The target was a gene transfer agent family protein from Pseudomonadota.

Target sequence: MANRLRGESEITLGGVTYRLRPTFAAIMEIEDRLGGVVPLAVRAARGEFGLKDLTVIVWATLNAVEGQKLELAAVGDFILERGIAETTPMVRDVLTQILGGSHDGG

Starting minibinder sequence: MTLKEQVLEIMFPIVDKFVADAKKMEGRFSPDFLKRNVKGLTSFSLDFYFMVYLPGIKDEPAKAKLHKDVLKELNEYIDEQFKLKFN

The predicted pose of the binder on its target:
């Protein structure tokens, strides 16, 4: 129950509220662009990430919701306007979900 | 060395990198905006540091306290770095 609700985090970009859905397809899109999710978590822990990483994760999970579509560059611009501090909780929740589901009993 | 001190020793260079990257954007964004971004990146990295390198801490209240204490010191350090390096 709680995971289902948290897995559909929301973010407001450019005055519009979007849902973020970490579907399998969204995860594959993230991995295609940024590398595997586990290596991504490791480099996040080392501070080896930036706006591009946050943008791709938000963009992929946003576009995974039917009826939602934004360009990658537009998401990046909106994250800069909103501020990284306001964005990182949603990205953390998405990645934590993905990592918590990679092996049962984790 | 305490666990808190060990985590801070790892995190201070990471924060230094975030501050240096923010300095490159001086003039394009306000110092306050840049400082908030550095704090956000720092919090994000720290969250994943705990997940990746400290998954073995089972005492959840103790883990939460450690995280809070480390983050407090990192945020104070960021405040001081911005005071020293930004106008």
């Amino acid at each position: 129950m709680a995971n289902r609700l948290r897995g559909e985090s929301e973010i407001t970009l450019g005055g519009v509220t979007y849902r973020l859905r970490p579907t399998f397809a969204a995860i594959m899109e993230i991995e295609d662009r940024l590398g595997g999710v586990v290596p991504l978590a490791v480099r996040a822990a080392r501070g080896e990430f930036g706006l591009k990483d946050l943008t791709v994760i938000v963009w992929a999970t946003l576009n995974a919701v039917e009826g939602q579509k934004l360009e990658l560059a537009a998401v990046g611009d909106f994250i800069l306007e909103r501020g990284i501090a306001e964005t990182t909780p949603m990205v953390r929740d998405v990645l934590t979900q993905i990592l918590g589901g990679s092996h049962d009993g984790g | 060395m305490t666990l808190k001190e060990q985590v801070l020793e790892i995190m201070f260079p990471i924060v230094d990198k975030f501050v240096a990257d923010a300095k490159k954007m001086e003039g394009r964004f306000s110092p306050d905006f840049l400082k908030r971004n550095v704090k956000g990146l720092t919090s994000f990295s720290l969250d994943f540091y705990f997940m990746v390198y400290l998954p073995g801490i089972k005492d959840e209240p103790a883990k939460a306290k450690l995280h809070k204490d480390v983050l407090k010191e990192l945020n104070e350090y960021i405040d001081e770095q911005f005071k020293l390096k930004f106008n």

Every structure and effect on binding described here was computed, so each is a plausible estimate rather than a measurement.

## Round 1: position 48

The first edit was F to Y at position 48, in the binder's second helix, where the phenylalanine lay against target A41, A44, A45, R92 and L95. Judged against the starting design, the variant's predicted hold was looser, so the starting sequence remained the working design.

The tyrosine kept those contacts, reached target L99 and hydrogen-bonded to target R92 and T96. The new bonds may not have repaid the cost of stripping water from its hydroxyl.

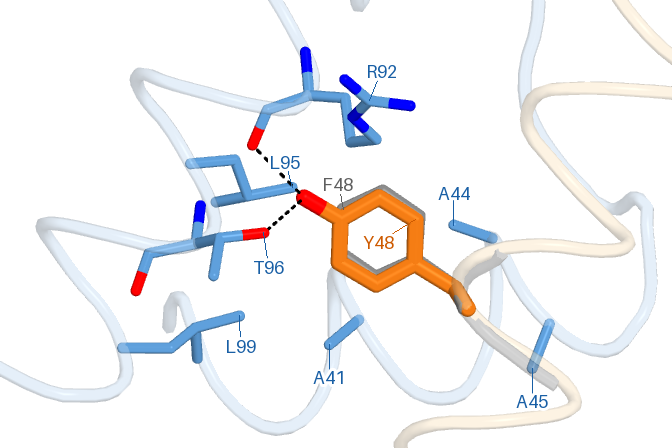
F to Y at position 48, with the old side chain gray, the new one orange, and target residues including R92, L95 and T96 blue. Each close-up shows one of several predicted models, with close polar atoms joined by dashes; the text goes by what most predictions agree on, which may be fewer bonds.

## Round 2: position 44

The edit was F to L at position 44, also in the second helix, where the ring touched target A44, F49, L54, T88, V91 and R92. Its effect on modelled binding was to weaken it, and F44 stayed.

Leucine no longer reached target A44 or L54, and binder F48 lost target R92. The smaller side chain probably underfilled the site.

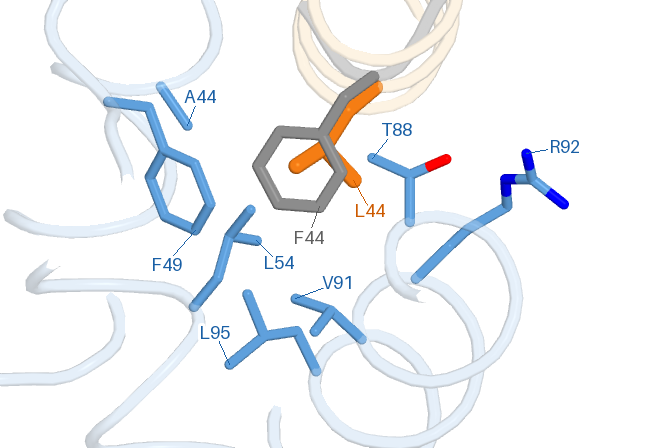
F to L at position 44, among target F49, T88, V91 and R92.

## Round 3: positions 21 and 80

This round paired D to N at position 21, in the first helix, with E to K at position 80, in the third. Neither original residue touched the target consistently. Once both edits were introduced, the predicted interaction persisted essentially unaltered, and neither was kept.

The new residues also made no lasting contact. A salt bridge appeared between binder R36 and target E86, without evident benefit.

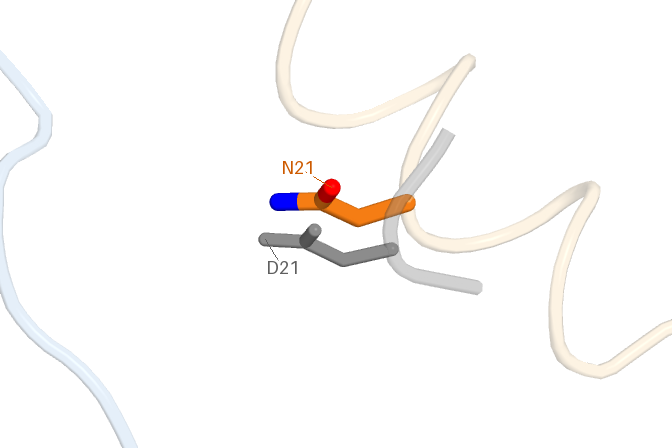
D to N at position 21, with no target residue near enough to draw.

## Round 4: position 45

The edit was S to E at position 45, where the second-helix serine hydrogen-bonded to the backbone of target A44. The variant was predicted to bind far less tightly than the working design and was dropped.

It could not be placed reliably on the target, so its contacts were unknown. Plausibly, a long, charged glutamate could neither fit so near the target's backbone nor donate serine's hydrogen bond.

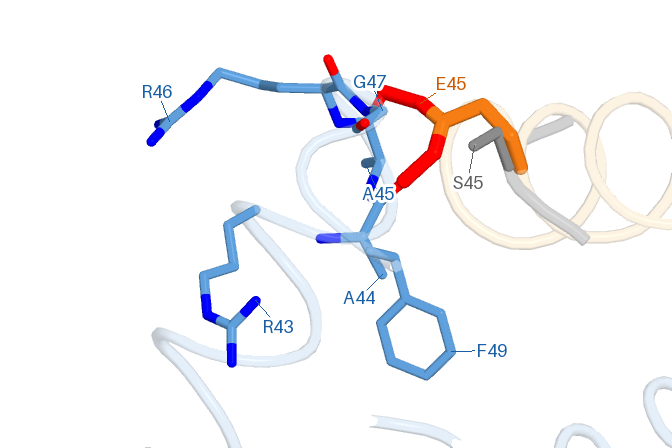
S to E at position 45, near target A44, A45 and R46.

## Round 5: positions 41 and 51

Two second-helix edits came together, L to F at position 41 and M to L at position 51. The leucine had touched target F49 and I84, and the methionine target T96 and L99. I'd have called the pair neutral for predicted binding, and neither was carried forward.

Binder F41 added target G50, L54 and T88, while binder L51 only grazed target L99. A gain may have offset a loss, but neither edit was tried alone.

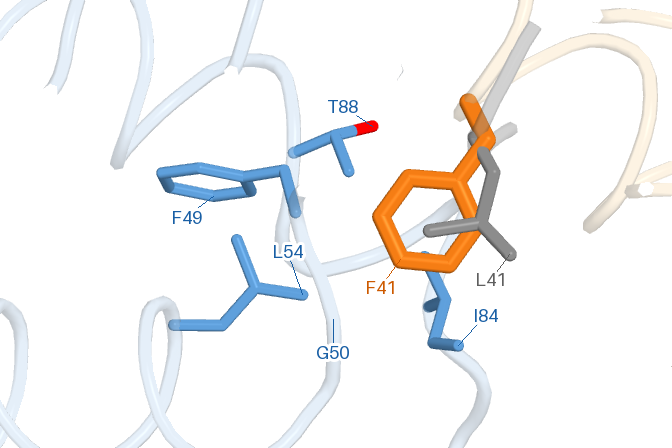
L to F at position 41, beside target F49, L54 and I84.

## Round 6: position 47

The edit was D to P at position 47, where the aspartate rested against target R92 and formed a salt bridge with it. In computed binding, this binder fell far short of the working design, so D47 stayed.

Proline still touched R92 but could not pair with its charge. Lacking a backbone NH, it may also have strained the second helix.

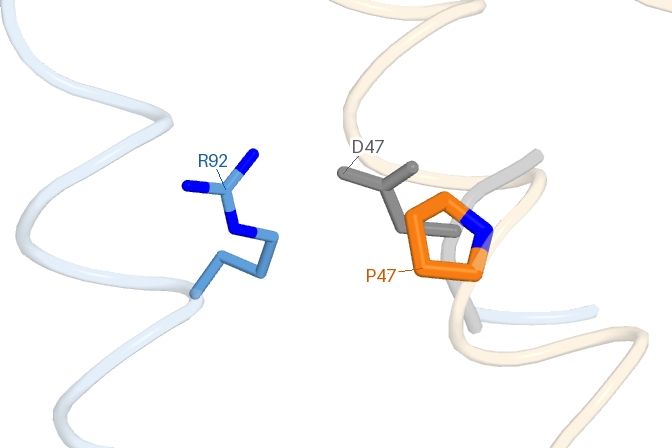
D to P at position 47, next to target R92.

## Round 7: position 36

The edit was R to K at position 36, a second-helix site that just brushed target A85. Compared with the working design, the variant's modelled grip was neither firmer nor looser, and R36 was retained.

Lysine made the same glancing contact. Exchanging one positive side chain for another at the margin probably altered little.

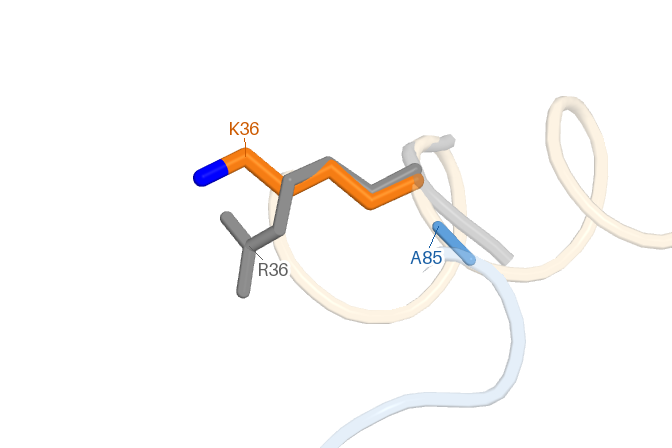
R to K at position 36, near target A85.

## Round 8: position 40

The edit was G to A at position 40, where the second-helix glycine made only faint contact with target I84, A85 and T88. The edit strengthened predicted binding, and the variant became the working design.

Alanine settled against target A85. Its methyl group probably filled a small gap, and may also have steadied the helix, since alanine favors helices more than glycine does.

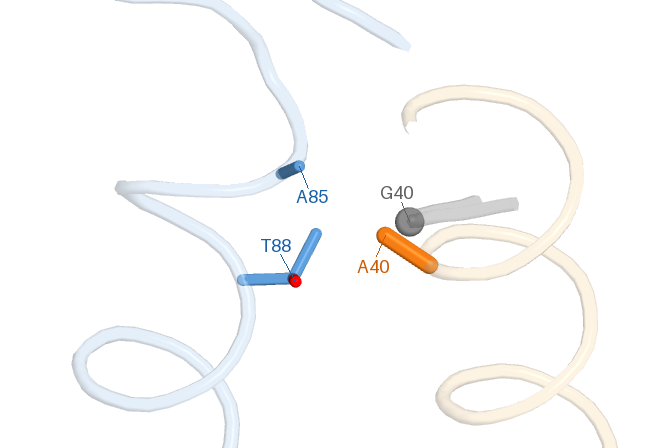
G to A at position 40, facing target A85 and T88.

## Round 9: position 49

The edit was Y to H at position 49, where the second-helix tyrosine scarcely reached target A45. With histidine in place, the computed interaction remained much as before, and the edit was not adopted.

Histidine likewise only skimmed A45, suggesting that neither ring contributed much. Elsewhere, binder Y53 gained a hydrogen bond to target R46.

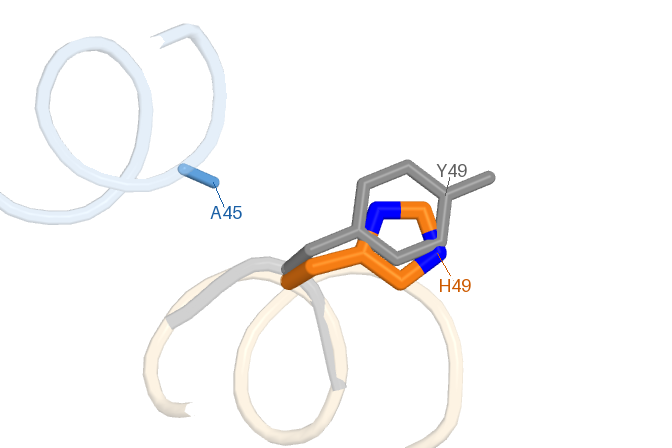
Y to H at position 49, near target A45.

## Round 10: position 44

The edit was F to Y at position 44, whose ring now contacted target A44, F49, T88, V91 and R92. The modelled complex was much less tight than that of the working design, so phenylalanine stayed.

Tyrosine lost target A44, and binder V52 lost target A45. The largely nonpolar site probably had little room for a hydroxyl. Together with the leucine result, this suggested that both size and polarity mattered.

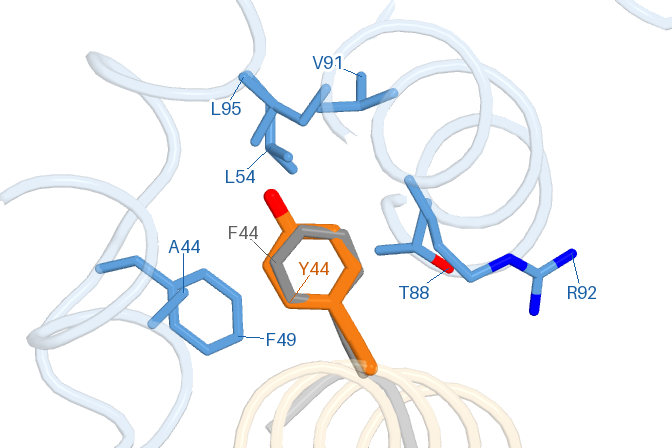
F to Y at position 44, among target A44, F49, T88 and V91.

## Round 11: positions 37 and 53

This round combined N to D at position 37 with Y to F at position 53, both in the second helix. The asparagine touched target I84 and hydrogen-bonded to the backbone of I84 and A85, while the tyrosine leaned on target A45. I'd have called the pair a winner for predicted binding, and both edits entered the working design.

Binder D37 kept the hydrogen bonds and added target G83, while binder F53 still met target A45. Aspartate may have suited the start of the target helix, where free backbone NH groups favor a negative charge, but neither edit could be credited separately.

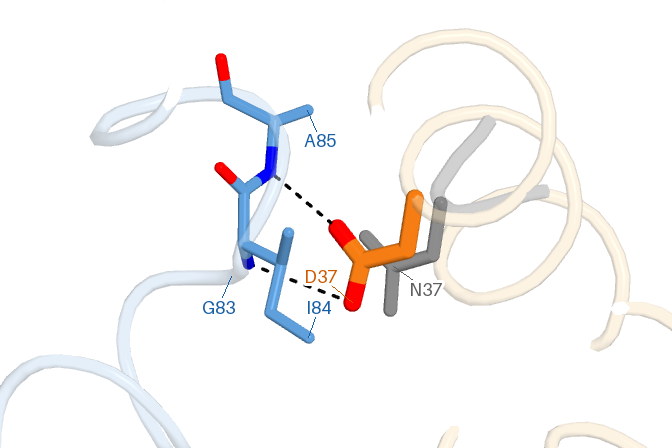
N to D at position 37, beside target G83, I84 and A85.

## Round 12: position 40

The edit was A to V at position 40, where alanine sat against target A85. On predicted affinity, this binder underperformed the working design by a wide margin, and alanine was kept.

Valine added target T88, but binder D37, F48 and M51 lost target G83, R92 and T96, respectively. A gap suited to one methyl group was probably too small for a branched side chain, which may have pushed the helix away.

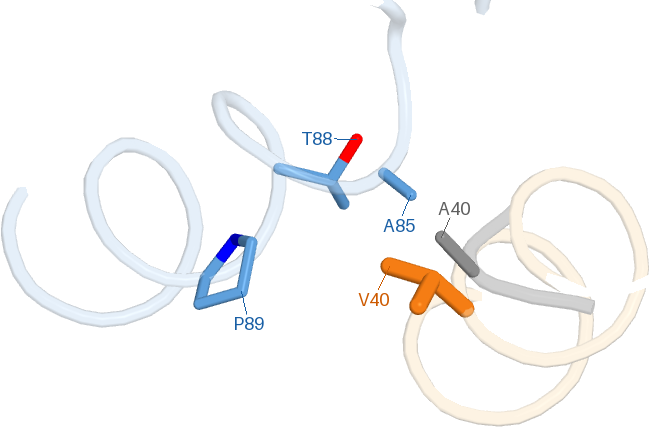
A to V at position 40, facing target A85, T88 and P89.

## Round 13: positions 29 and 48

The edits were F to M at position 29 and F to L at position 48. Binder F29, in a loop, touched target L80, while binder F48 touched target A41, A44, A45, R92 and L95. Set against the working design, the variant's expected hold was looser, and both edits were discarded.

Methionine found no stable partner, and leucine kept only the three target alanines. Either lost ring could have explained the decline.

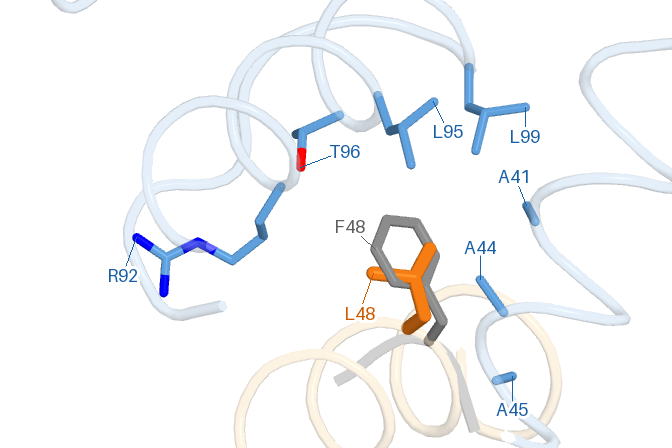
F to L at position 48, among target A41, A44, A45, R92 and L95.

## Round 14: position 25

The edit was M to K at position 25, where the first-helix methionine lightly touched target L80. It left modelled binding about as it was, and was not carried forward.

Lysine made no persistent contact, so methionine's light touch had probably been worth little.

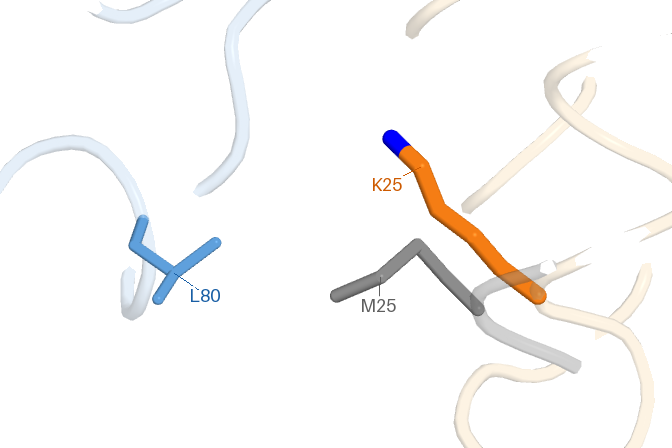
M to K at position 25, near target L80.

## Round 15: positions 44 and 52

The edits were F to K at position 44 and V to L at position 52, both in the second helix. The phenylalanine contacted target F49, T88, V91 and R92, and the valine target A41, V42 and A45. Once they were introduced, the predicted interaction weakened sharply, and neither was kept.

No reliable bound arrangement emerged. A positive charge in a nonpolar site beside target R92 was a likely cause, although the larger leucine may have contributed.

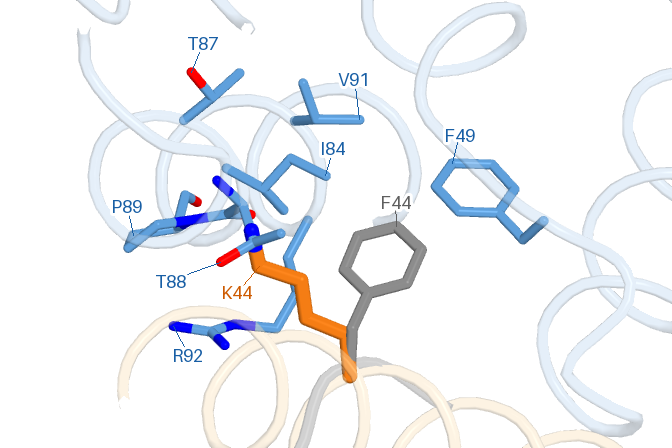
F to K at position 44, with the variant overlaid on the working design's pose near target F49, T88, V91 and R92.

## Round 16: position 37

The edit was D to R at position 37, where aspartate touched target G83 and I84 and hydrogen-bonded to the backbone of I84 and A85. The variant was expected to bind less tightly than the working design, so D37 stayed.

Arginine touched I84 without the hydrogen bonds, and binder F29 and F33 lost target L80 and G83, respectively. The site probably called for a short hydrogen-bond acceptor, as both asparagine and aspartate had been.

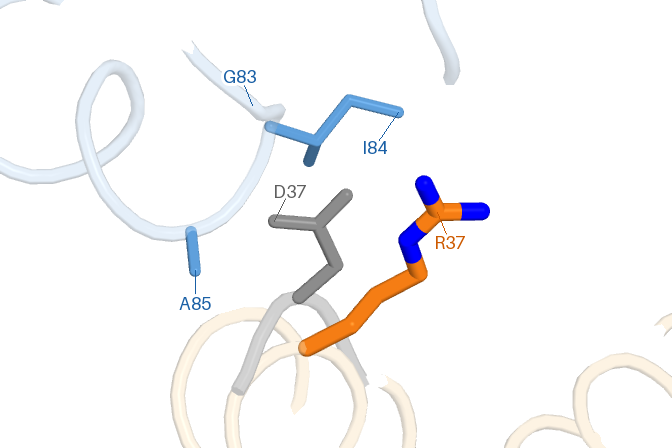
D to R at position 37, beside target G83, I84 and A85.

## The final design

The best design was the one from round 11, carrying G to A at position 40, N to D at position 37 and Y to F at position 53. It was predicted to bind far better than the start, and its interface was modelled with confidence.

Final sequence: MTLKEQVLEIMFPIVDKFVADAKKMEGRFSPDFLKRDVKALTSFSLDFYFMVFLPGIKDEPAKAKLHKDVLKELNEYIDEQFKLKFN

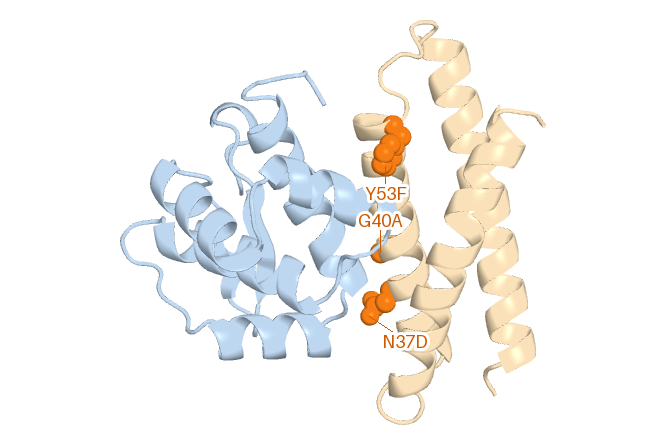
The final complex, with the target pale blue, the binder pale orange and the side chains changed from the start as orange spheres.

The predictions favored an interface carried by the binder's second helix, with phenylalanines at its center: position 44 against target F49, T88, V91 and R92, and position 48 against target A41, A44, A45, R92 and L95. Around these, they favored alanine at 40, serine at 45 for the backbone of target A44, aspartate at 47 for target R92, and a short acceptor such as aspartate at 37 for the backbone of target I84 and A85. The binder's nonpolar I14, F18, F29, F33, L41, M51, V52 and F53 completed the surface, though none was tested alone.

The predictions argued against leucine or tyrosine in place of the central rings, although leucine at 48 was tried only in a pair, as was the disfavored lysine at 44. They also argued against arginine at 37, valine at 40, glutamate at 45 and proline at 47. Edits at or beyond the margin made little difference, and extra contacts did not by themselves improve predicted binding.